Q: The target is an XRE family transcriptional regulator from Terrisporobacter.

Target sequence: MENLETVKLMSLLNNIDDESNLDDFISNTLDNSKNIRLCEYFEEVFREKNLSKSTVIKNADLDRTYGYEILRGDKKPSRDKILQLCIGGDFTLAETNKALKIGNCGELYPKIMRDSVIIFGINKNLNILRINELLSSYNVALLGYE

Starting antibody Fv, with heavy (HC) and light (LC) chains each numbered sequentially: VH: QVQLVQSGAEVKKPGSSVKVSCKASGYTSSILVFHWVRQAPGQGLEWMGWIIVDYDVEQYNEKFKGRVTITADKSTSTAYMELSSLRSEDTAVYYCARVPQGILYWGQGTTVTVSS VL: DIQMTQSPSSLSASVGDRVTITCKASQNIEKYLAWYQQKPGKAPKSLISSASTLQSGVPSRFSGSGSGTDFTLTISSLQPEDFATYFCQQLYFLPTTFGQGTKVEIK

Here is the predicted structure of the unmutated complex.
């Protein structure tokens, strides 16, 4: 994602024939490149989906206190905790991978078996229980049990 | 108790096809996933693919893609593995497997012999 | 595909011996490694999951260790029922792959 925007920016700079197009691209790129904290990103997506923090934490199968600490920015969640919040918040795959990137975690990668199962679950809108049934059926680690 | 019962041994000619069945019983899980693995004589295990029966979605080891078809019938809790264009090197014991709730269960195996 | 290399390919040992079997992955597979025991004419039996987690009903003389690329199955005191072939399997990358096996024979 970020590499693609960098390539677009460099391409525009190499072709400085229309400053108005450059100004528009820079303005849109700066808006898209805002540094956002993970908790701010979660709150933004929850608001767009009309989901309360309490509902997401419950659906994520997280301890209530710990869930709120993550969403306030008081605790840095592990990759699995980010995934649980994304699943509990009905995130798309793109939204989930953005959350992982913001949280300095690796994106879901389809060549990794556990990740491919989680990708499938996200794309089918499965809840944590159903995703864990699948993960168990592939003999890999469950979400929320490590 | 979970059981996996496979169809009986088969002797096939080169160029033909074989379809092995695997019936699961003694379970109440809502998600049904079958794995298929084979073992040639004196050799190790080789993963062939799996199917998520509830969603009718399968994934194959690319080595077998194009010759293997994995299907299932949710109403009978039965999975099928069909291997086409058989060769002598396809002589093997074919196993189905499931991991309901973290416990691995294997079928008894189905011996397929490919000979002229 | 991830290559799983077992060592040794076979060994002979006496009842009571400590037996060590190694499994090396061609890439980092974290702890996503399983060990199986197989006796002639039988389906494999799960021994160890996640590199070190002993499966239910498996005797405590079996143990697993390792992470990353180097893994070990240990039988602390070999019993007559332990002569079998042992396989490792990586469950981290698709396609999942198995080691070639280690045959343990009792002298």
């Amino acid at each position: 994602m970020e590499n693609l925007e960098t390539v677009k920016l460099m391409s525009l700079l190499n072709n400085i024939d229309d400053e108005s197009n450059l100004d528009d691209f820079i303005s849109n790129t700066l808006d898209n490149s805002k540094n956002i904290r993970l908790c701010e990103y979660f709150e933004e997506v929850f608001r767009e989906k009309n989901l309360s923090k309490s509902t997401v934490i419950k659906n994520a199968d997280l301890d209530r206190t710990y869930g709120y600490e993550i969403l306030r920015g008081d605790k840095k969640p592990s990759r699995d905790k980010i995934l649980q919040l994304c699943i509990g918040g009905d995130f798309t795959l793109a939204e989930t991978n953005k959350a992982l990137k913001i949280g300095n975690c690796g994106e879901l990668y389809p060549k990794i078996m556990r990740d491919s199962v989680i990708i499938f679950g996200i794309n089918k809108n499965l809840n944590i229980l159903r995703i864990n049934e699948l993960l168990s059926s592939y003999n890999v680690a469950l979400l929320g049990y490590e | 108790q979970v059981q996996l019962v496979q169809s009986g041994a088969e002797v096939k000619k080169p160029g033909s096809s074989v379809k092995v069945s695997c019936k699961a019983s003694g379970y109440t899980s809502s998600i049904l996933v079958f794995h298929w693995v084979r073992q040639a004589p004196g050799q190790g295990l080789e993963w062939m693919g799996w199917i998520i029966v509830d969603y009718d979605v399968e994934q194959y080891n690319e080595k077998f893609k194009g010759r293997v078809t994995i299907t299932a019938d949710k109403s009978t809790s039965t999975a099928y593995m069909e291997l086409s264009s058989l060769r002598s090197e396809d002589t093997a014991v074919y196993y189905c497997a499931r991991v309901p709730q973290g416990i691995l269960y294997w079928g008894q195996g189905t011996t397929v012999t490919v000979s002229s | 595909d991830i290559q799983m290399t077992q060592s040794p390919s076979s060994l002979s040992a006496s009842v009571g011996d400590r037996v060590t079997i190694t499994c090396k992955a061609s890439q980092n597979i974290e702890k996503y490694l399983a060990w199986y025991q197989q006796k002639p004419g039988k389906a494999p039996k799960s021994l160890i999951s996640s590199a070190s987690t002993l499966q239910s009903g498996v005797p405590s003389r079996f143990s697993g260790s390792g992470s990353g690329t180097d893994f070990t199955l240990t039988i602390s005191s070999l019993q007559p029922e332990d002569f079998a072939t042992y396989f490792c399997q990586q469950l981290y990358f698709l396609p999942t792959t198995f080691g070639q096996g280690t045959k343990v024979e009792i002298k």

A: All structures here are models, and every statement about binding is a prediction drawn from the modelled interface, not a measurement.

Q: What happens with HC Tyr55 to Asn in CDR-H2 and HC Val99 to Gln in CDR-H3?

A: Computed binding goes down sharply, and the starting design remains the baseline. Tyr55 lies against the target's Phe120 and Leu126, and Val99 against its Ser136, Ser137 and Asn139. The mutant has no reliable pose, so its contacts are unknown. Losing nonpolar packing is a plausible cause.

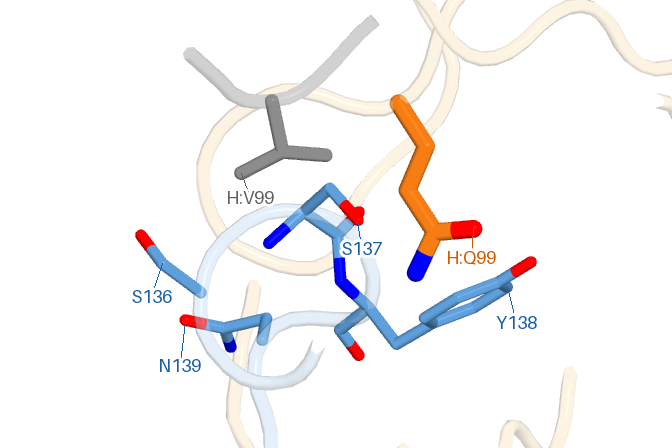
HC Val99 to Gln beside target Ser136 to Asn139, with the old side chain gray, the new one orange and target residues blue. Dashes in these pictures mark polar contacts in a single prediction; the description keeps to bonds found in a majority of the models.

Q: And HC Val57 to Leu in CDR-H2, with LC Tyr92 to Arg in CDR-L3?

A: Computed binding goes down. Leu57 still meets the target's Phe120. Arg92 keeps the backbone hydrogen bond to target Met113 but loses the ring's packing on Ile112, a hydrophobic side chain poorly matched by a charge. HC Trp50 also loses its hydrogen bond to target Tyr138.

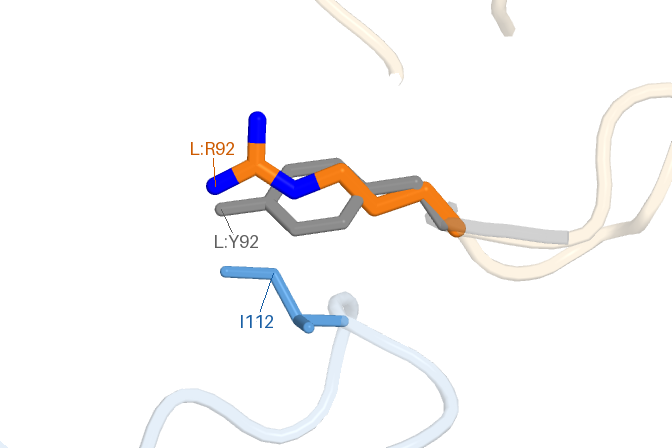
LC Tyr92 to Arg beside target Ile112.

Q: What about HC Trp50 to Tyr and Ile52 to Met in CDR-H2, plus HC Val99 to Tyr?

A: This design lowers computed binding. Tyr50 still touches the target's Tyr138, but lacks tryptophan's hydrogen bond to it and its reach to Met113. Met52 trades target Leu134 for Tyr138, and Tyr99 trades Ser136 for Tyr138. HC His35 loses its hydrogen bond to the target's Ser137 backbone, so these shapes seem to fit less well together.

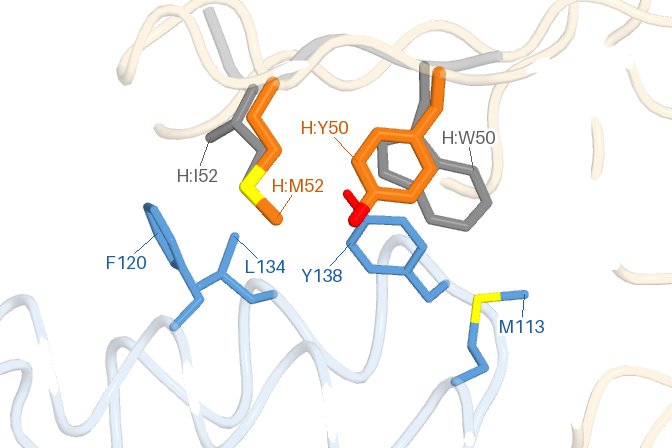
HC Ile52 to Met and Trp50 to Tyr with target Met113, Phe120, Leu134 and Tyr138.

Q: How does HC Tyr55 to Ser fare with LC Phe93 to Gly in CDR-L3?

A: Computed binding drops steeply, and no dependable pose emerges. The mutations remove the rings covering the target's Phe120 and Leu126 at one site and Ile112 at the other. Serine and glycine are probably too small to replace them.

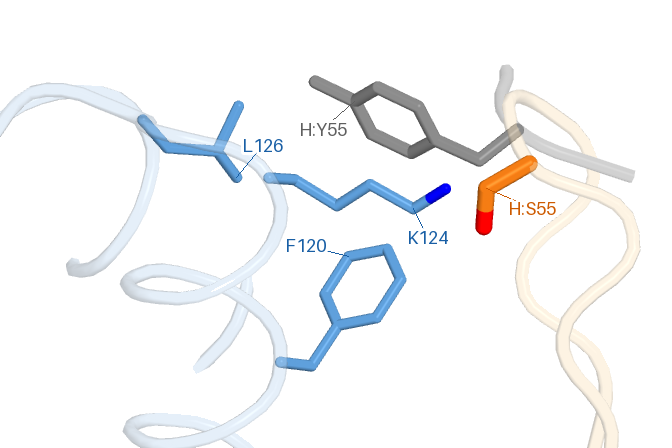
HC Tyr55 to Ser near target Phe120, Lys124 and Leu126.

Q: What does HC Ile31 to Asn in CDR-H1 do alone?

A: It takes computed binding down. Isoleucine rests against the target's helical Arg130, Glu133 and Leu134. Asparagine hydrogen-bonds to Glu133 and keeps Leu134, but leaves Arg130. Nonpolar coverage appears to be worth more here than the new bond.

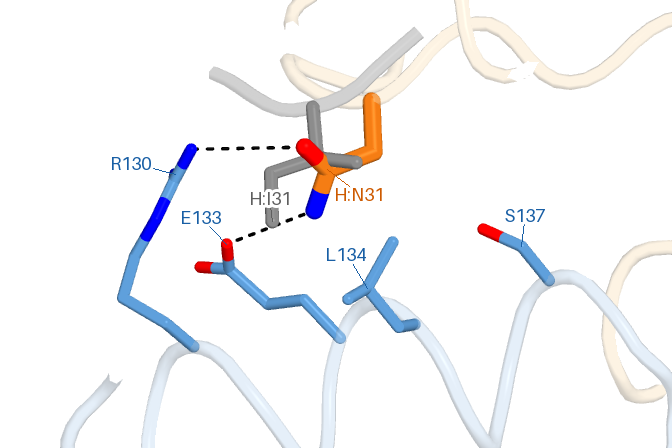
HC Ile31 to Asn with target Arg130, Glu133, Leu134 and Ser137.

Q: Suppose we combine HC Val33 to Ile in CDR-H1, HC Val57 to Ile, and LC Tyr32 to Asn in CDR-L1?

A: Computed binding falls. Ile57 adds target Lys124, but Ile33 loses Ser137, and HC His35 loses its bond to that residue's backbone. Asn32 only grazes the target's Asn139 and Val140, whereas tyrosine covers Arg114, Val140 and Ala141. The losses apparently outweigh the gain.

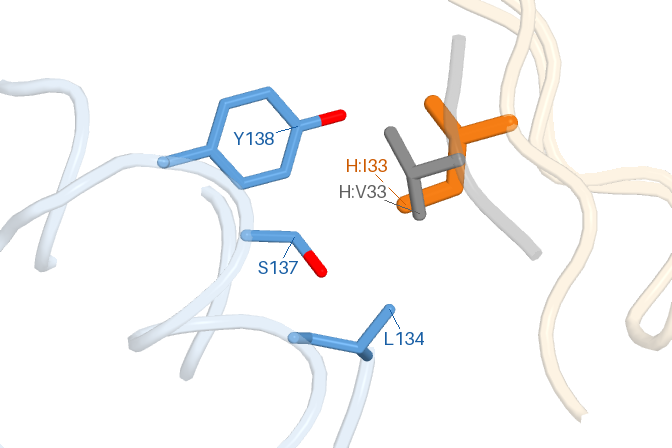
HC Val33 to Ile near target Leu134, Ser137 and Tyr138.

Q: And LC Tyr32 to Arg with LC Leu94 to Gln in CDR-L3?

A: Computed binding holds about level, so the baseline stays. Gln94 keeps leucine's backbone bond to target Lys111 and packing on Met113, while adding hydrogen bonds to Ser116 and the Pro110 backbone. These may offset the losses: Arg32 makes little contact, and HC His35 and Trp50 lose their hydrogen bonds.

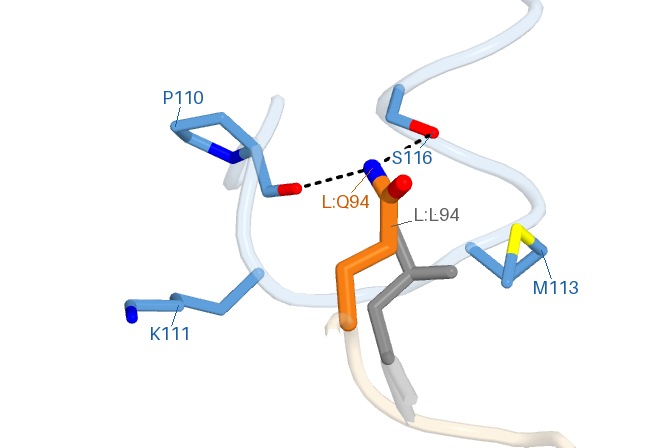
LC Leu94 to Gln with target Pro110, Lys111, Met113 and Ser116.

Q: What follows from HC Leu104 to Asn in CDR-H3 and LC Leu91 to Trp in CDR-L3?

A: Computed binding goes up, making this the baseline. Leu91 packs against target Met113, while tryptophan, with its ring NH, hydrogen-bonds to the Asn139 backbone. The pose shifts, letting LC Ser49 bond to Asn139 too, though HC His35 loses its hold on target Ser137 and Tyr138. Position 104 makes no lasting contact before or after, but the mutations' effects cannot be separated.

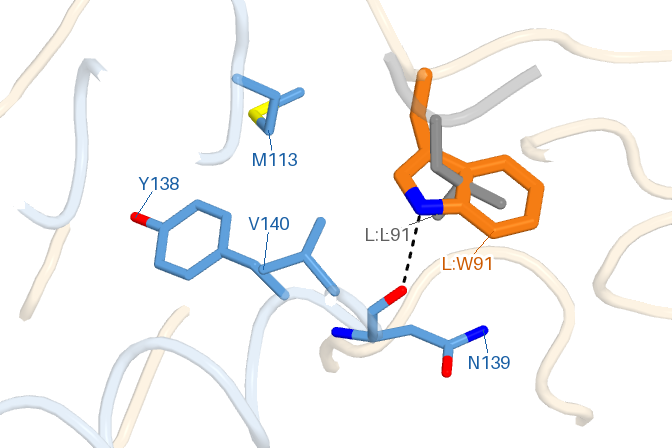
LC Leu91 to Trp with target Met113, Tyr138, Asn139 and Val140.

Q: How about LC Tyr32 to Lys, LC Ser50 to Gly in CDR-L2, and LC Tyr92 to Asp?

A: There is a large drop in computed binding, with no trustworthy pose. In the baseline, Tyr32 meets the target's Val140, Tyr92 meets Ile112, and Ser50 brushes Asn139. Placing charges against those hydrophobic side chains is a likely problem.

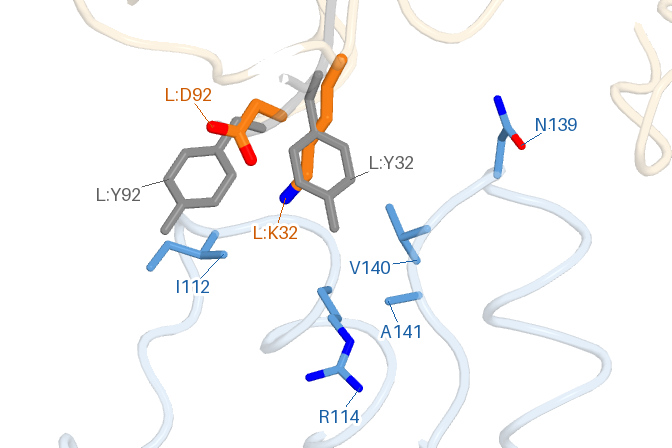
LC Tyr92 to Asp and Tyr32 to Lys with target Ile112, Arg114, Asn139, Val140 and Ala141.

Q: What of HC Val57 to Phe and Glu58 to Pro in CDR-H2, with LC Phe93 to Trp?

A: Computed binding rises, and these mutations join the baseline. Trp93 keeps the target's Ile112 and extends to Tyr109, while LC Leu94 gains packing on Lys111. Phe57 stays on target Phe120, now pairing aromatic side chains. Position 58 has no stable contact either way. Broader ring surfaces may explain the gain, though no mutation is isolated.

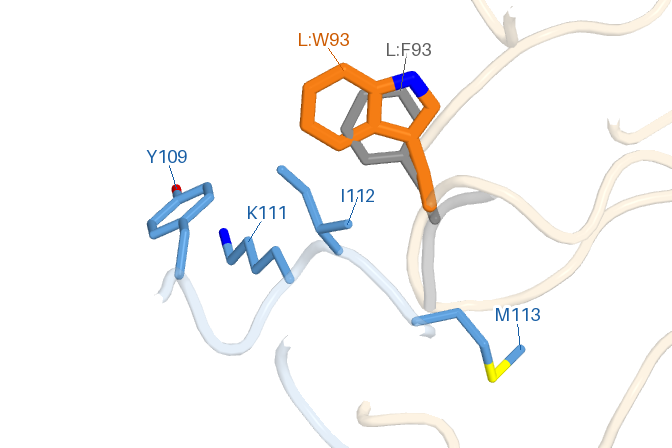
LC Phe93 to Trp with target Tyr109, Lys111, Ile112 and Met113.

Q: And HC Pro100 to Ile in CDR-H3?

A: Up goes computed binding, and Ile100 is carried forward. Proline has no steady contact, and isoleucine only skims target Ser136. However, HC Val33 and Val99 regain target Ser137, and HC His35 bonds to its backbone again, while LC Trp91 gives up its hydrogen bonds to the target backbone. Removing proline's constraint may let the loop settle differently.

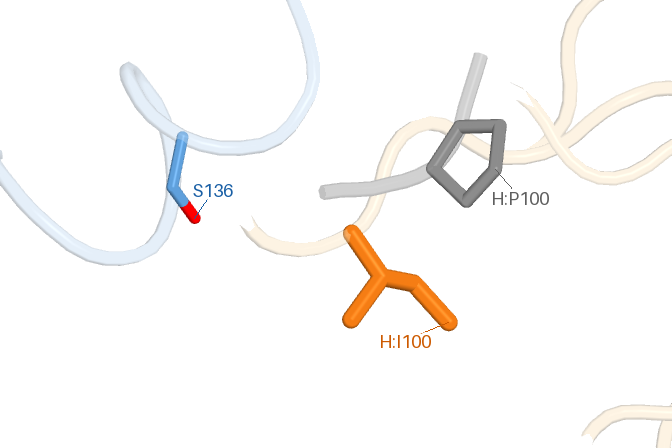
HC Pro100 to Ile beside target Ser136.

Q: What happens with HC Ser30 to Asp in CDR-H1, HC Tyr55 to Asn and LC Tyr92 to Arg?

A: Computed binding declines. Ser30 hydrogen-bonds to the target's Arg130 and Glu133, whereas aspartate merely touches Arg130, perhaps repelled by the glutamate. Asn55 retains target Phe120 but loses Lys124 and Leu126, and Arg92 again loses Ile112.

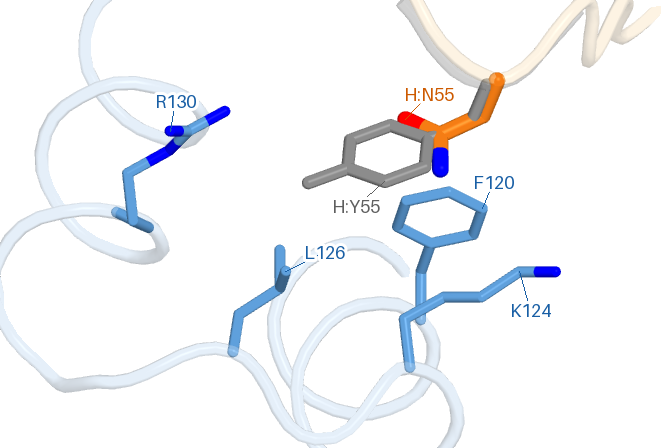
HC Tyr55 to Asn with target Phe120, Lys124, Leu126 and Arg130.

Q: What about LC Tyr92 to Phe by itself?

A: Computed binding is essentially unchanged, and the baseline keeps tyrosine. Phenylalanine preserves the packing on target Ile112 and the backbone bond to Met113, suggesting that the hydroxyl is dispensable.

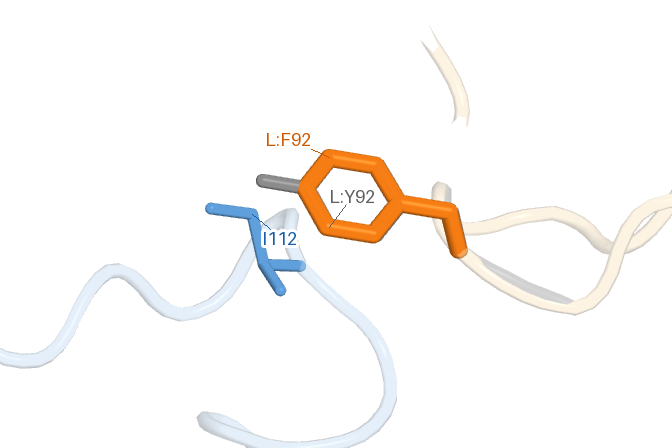
LC Tyr92 to Phe beside target Ile112.

Q: And HC Ser30 to Thr, HC Val33 to Ile and LC Trp91 to Met?

A: Together they bring computed binding down. Thr30 keeps the bond to target Glu133 but not Arg130, while Ile33 retains valine's contacts. Trp91 packs against the target's Tyr138 and Asn139, and the slimmer methionine makes only glancing contact, probably underfilling that space.

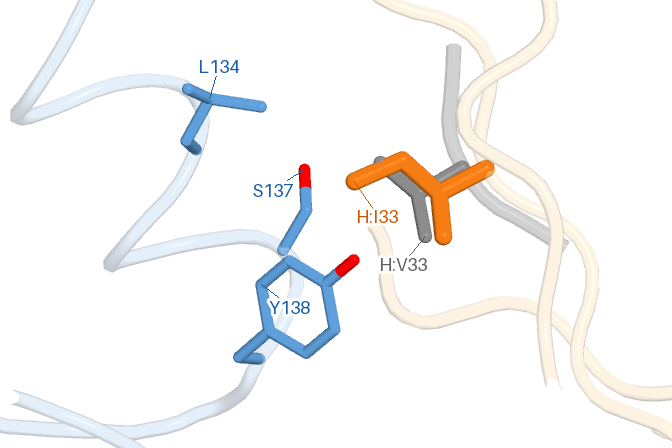
HC Val33 to Ile with target Leu134, Ser137 and Tyr138.

Q: How do HC Tyr55 to Leu, HC Asn104 to Ser and LC Tyr92 to Lys fare?

A: Computed binding goes down. Leu55 reaches target Phe120 but not Lys124 or Leu126, so hydrophobicity alone may not suffice. Asn104 hydrogen-bonds to target Asn139 in the current baseline, a bond the shorter serine misses. Lys92 keeps tyrosine's contacts with target Ile112 and Met113.

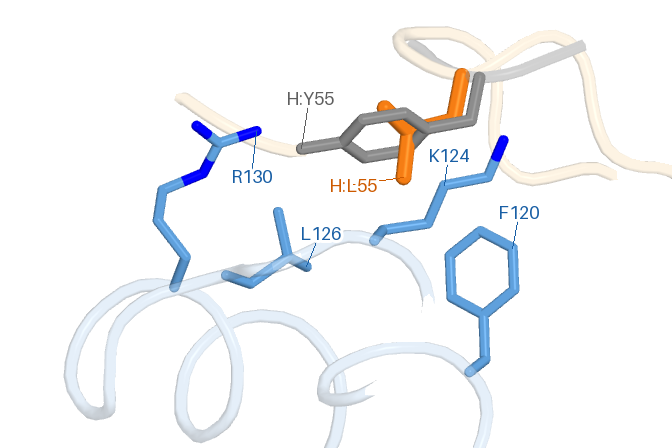
HC Tyr55 to Leu with target Phe120, Lys124, Leu126 and Arg130.

Q: What does HC Ile100 to Val do?

A: It leaves computed binding about where it is, and isoleucine stays. Valine loses the faint contact with target Ser136, supporting the idea that the earlier gain comes from replacing proline.

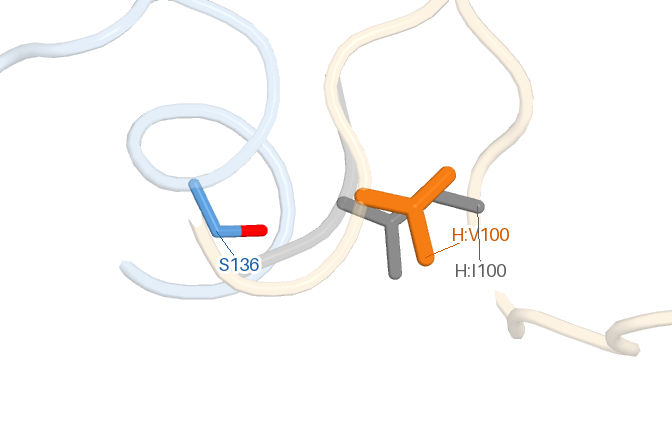
HC Ile100 to Val beside target Ser136.

Q: And HC Val33 to Pro with LC Tyr92 to Val?

A: Computed binding falls a long way. Pro33 still meets the target's Ser137 and Tyr138, but HC Ser30 loses its bond to Glu133 and HC His35 its bond to Ser137, suggesting that proline distorts CDR-H1. Val92 keeps the backbone bond to target Met113 but no longer reaches Ile112.

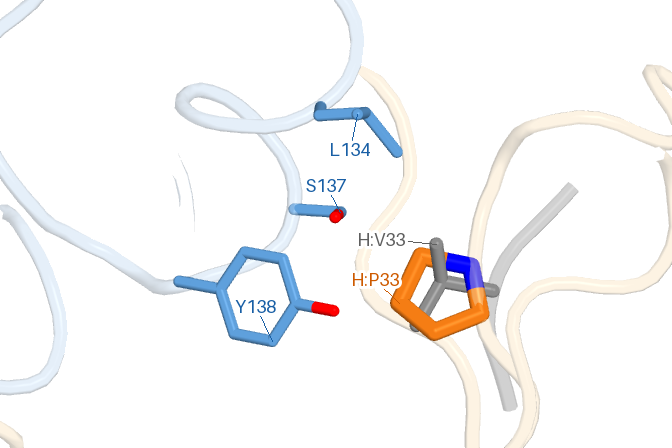
HC Val33 to Pro near target Leu134, Ser137 and Tyr138.

Q: Which design is best overall?

A: It carries HC Phe57, Pro58, Ile100 and Asn104 with LC Trp91 and Trp93. Its computed binding is far above the start's, and its interface is confidently modelled.

Final sequence: VH: QVQLVQSGAEVKKPGSSVKVSCKASGYTSSILVFHWVRQAPGQGLEWMGWIIVDYDFPQYNEKFKGRVTITADKSTSTAYMELSSLRSEDTAVYYCARVIQGINYWGQGTTVTVSS VL: DIQMTQSPSSLSASVGDRVTITCKASQNIEKYLAWYQQKPGKAPKSLISSASTLQSGVPSRFSGSGSGTDFTLTISSLQPEDFATYFCQQWYWLPTTFGQGTKVEIK

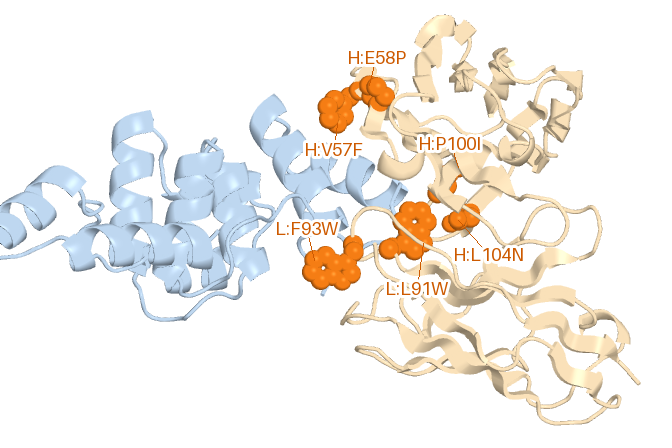
The final complex, with the target pale blue, the binder pale orange and side chains that differ from the start as orange spheres.

Q: What does this target want from a binder?

A: The predictions favor broad aromatic and nonpolar packing, though many preferences come from combined mutations. HC Ile52, Tyr55 and Phe57 cover the target's Phe120, and HC Trp50 and LC Trp91 meet its Tyr138. Target Ile112 suits Tyr or Phe at LC 92 and Trp at LC 93, beside backbone bonds from LC 92 and 94 to target Met113 and Lys111.

Along the target's Arg130 to Ser137 helix, they favor nonpolar HC Ile31, compact HC Val33 and Val99, and hydrogen bonds from HC Ser30 and His35. HC Asn104 supplies a polar partner for target Asn139, and HC 100 can be Ile or Val.

They disfavor smaller, nonaromatic side chains at HC 55, charged or small ones at LC 92, asparagine at HC 31, and proline at HC 33 or 100.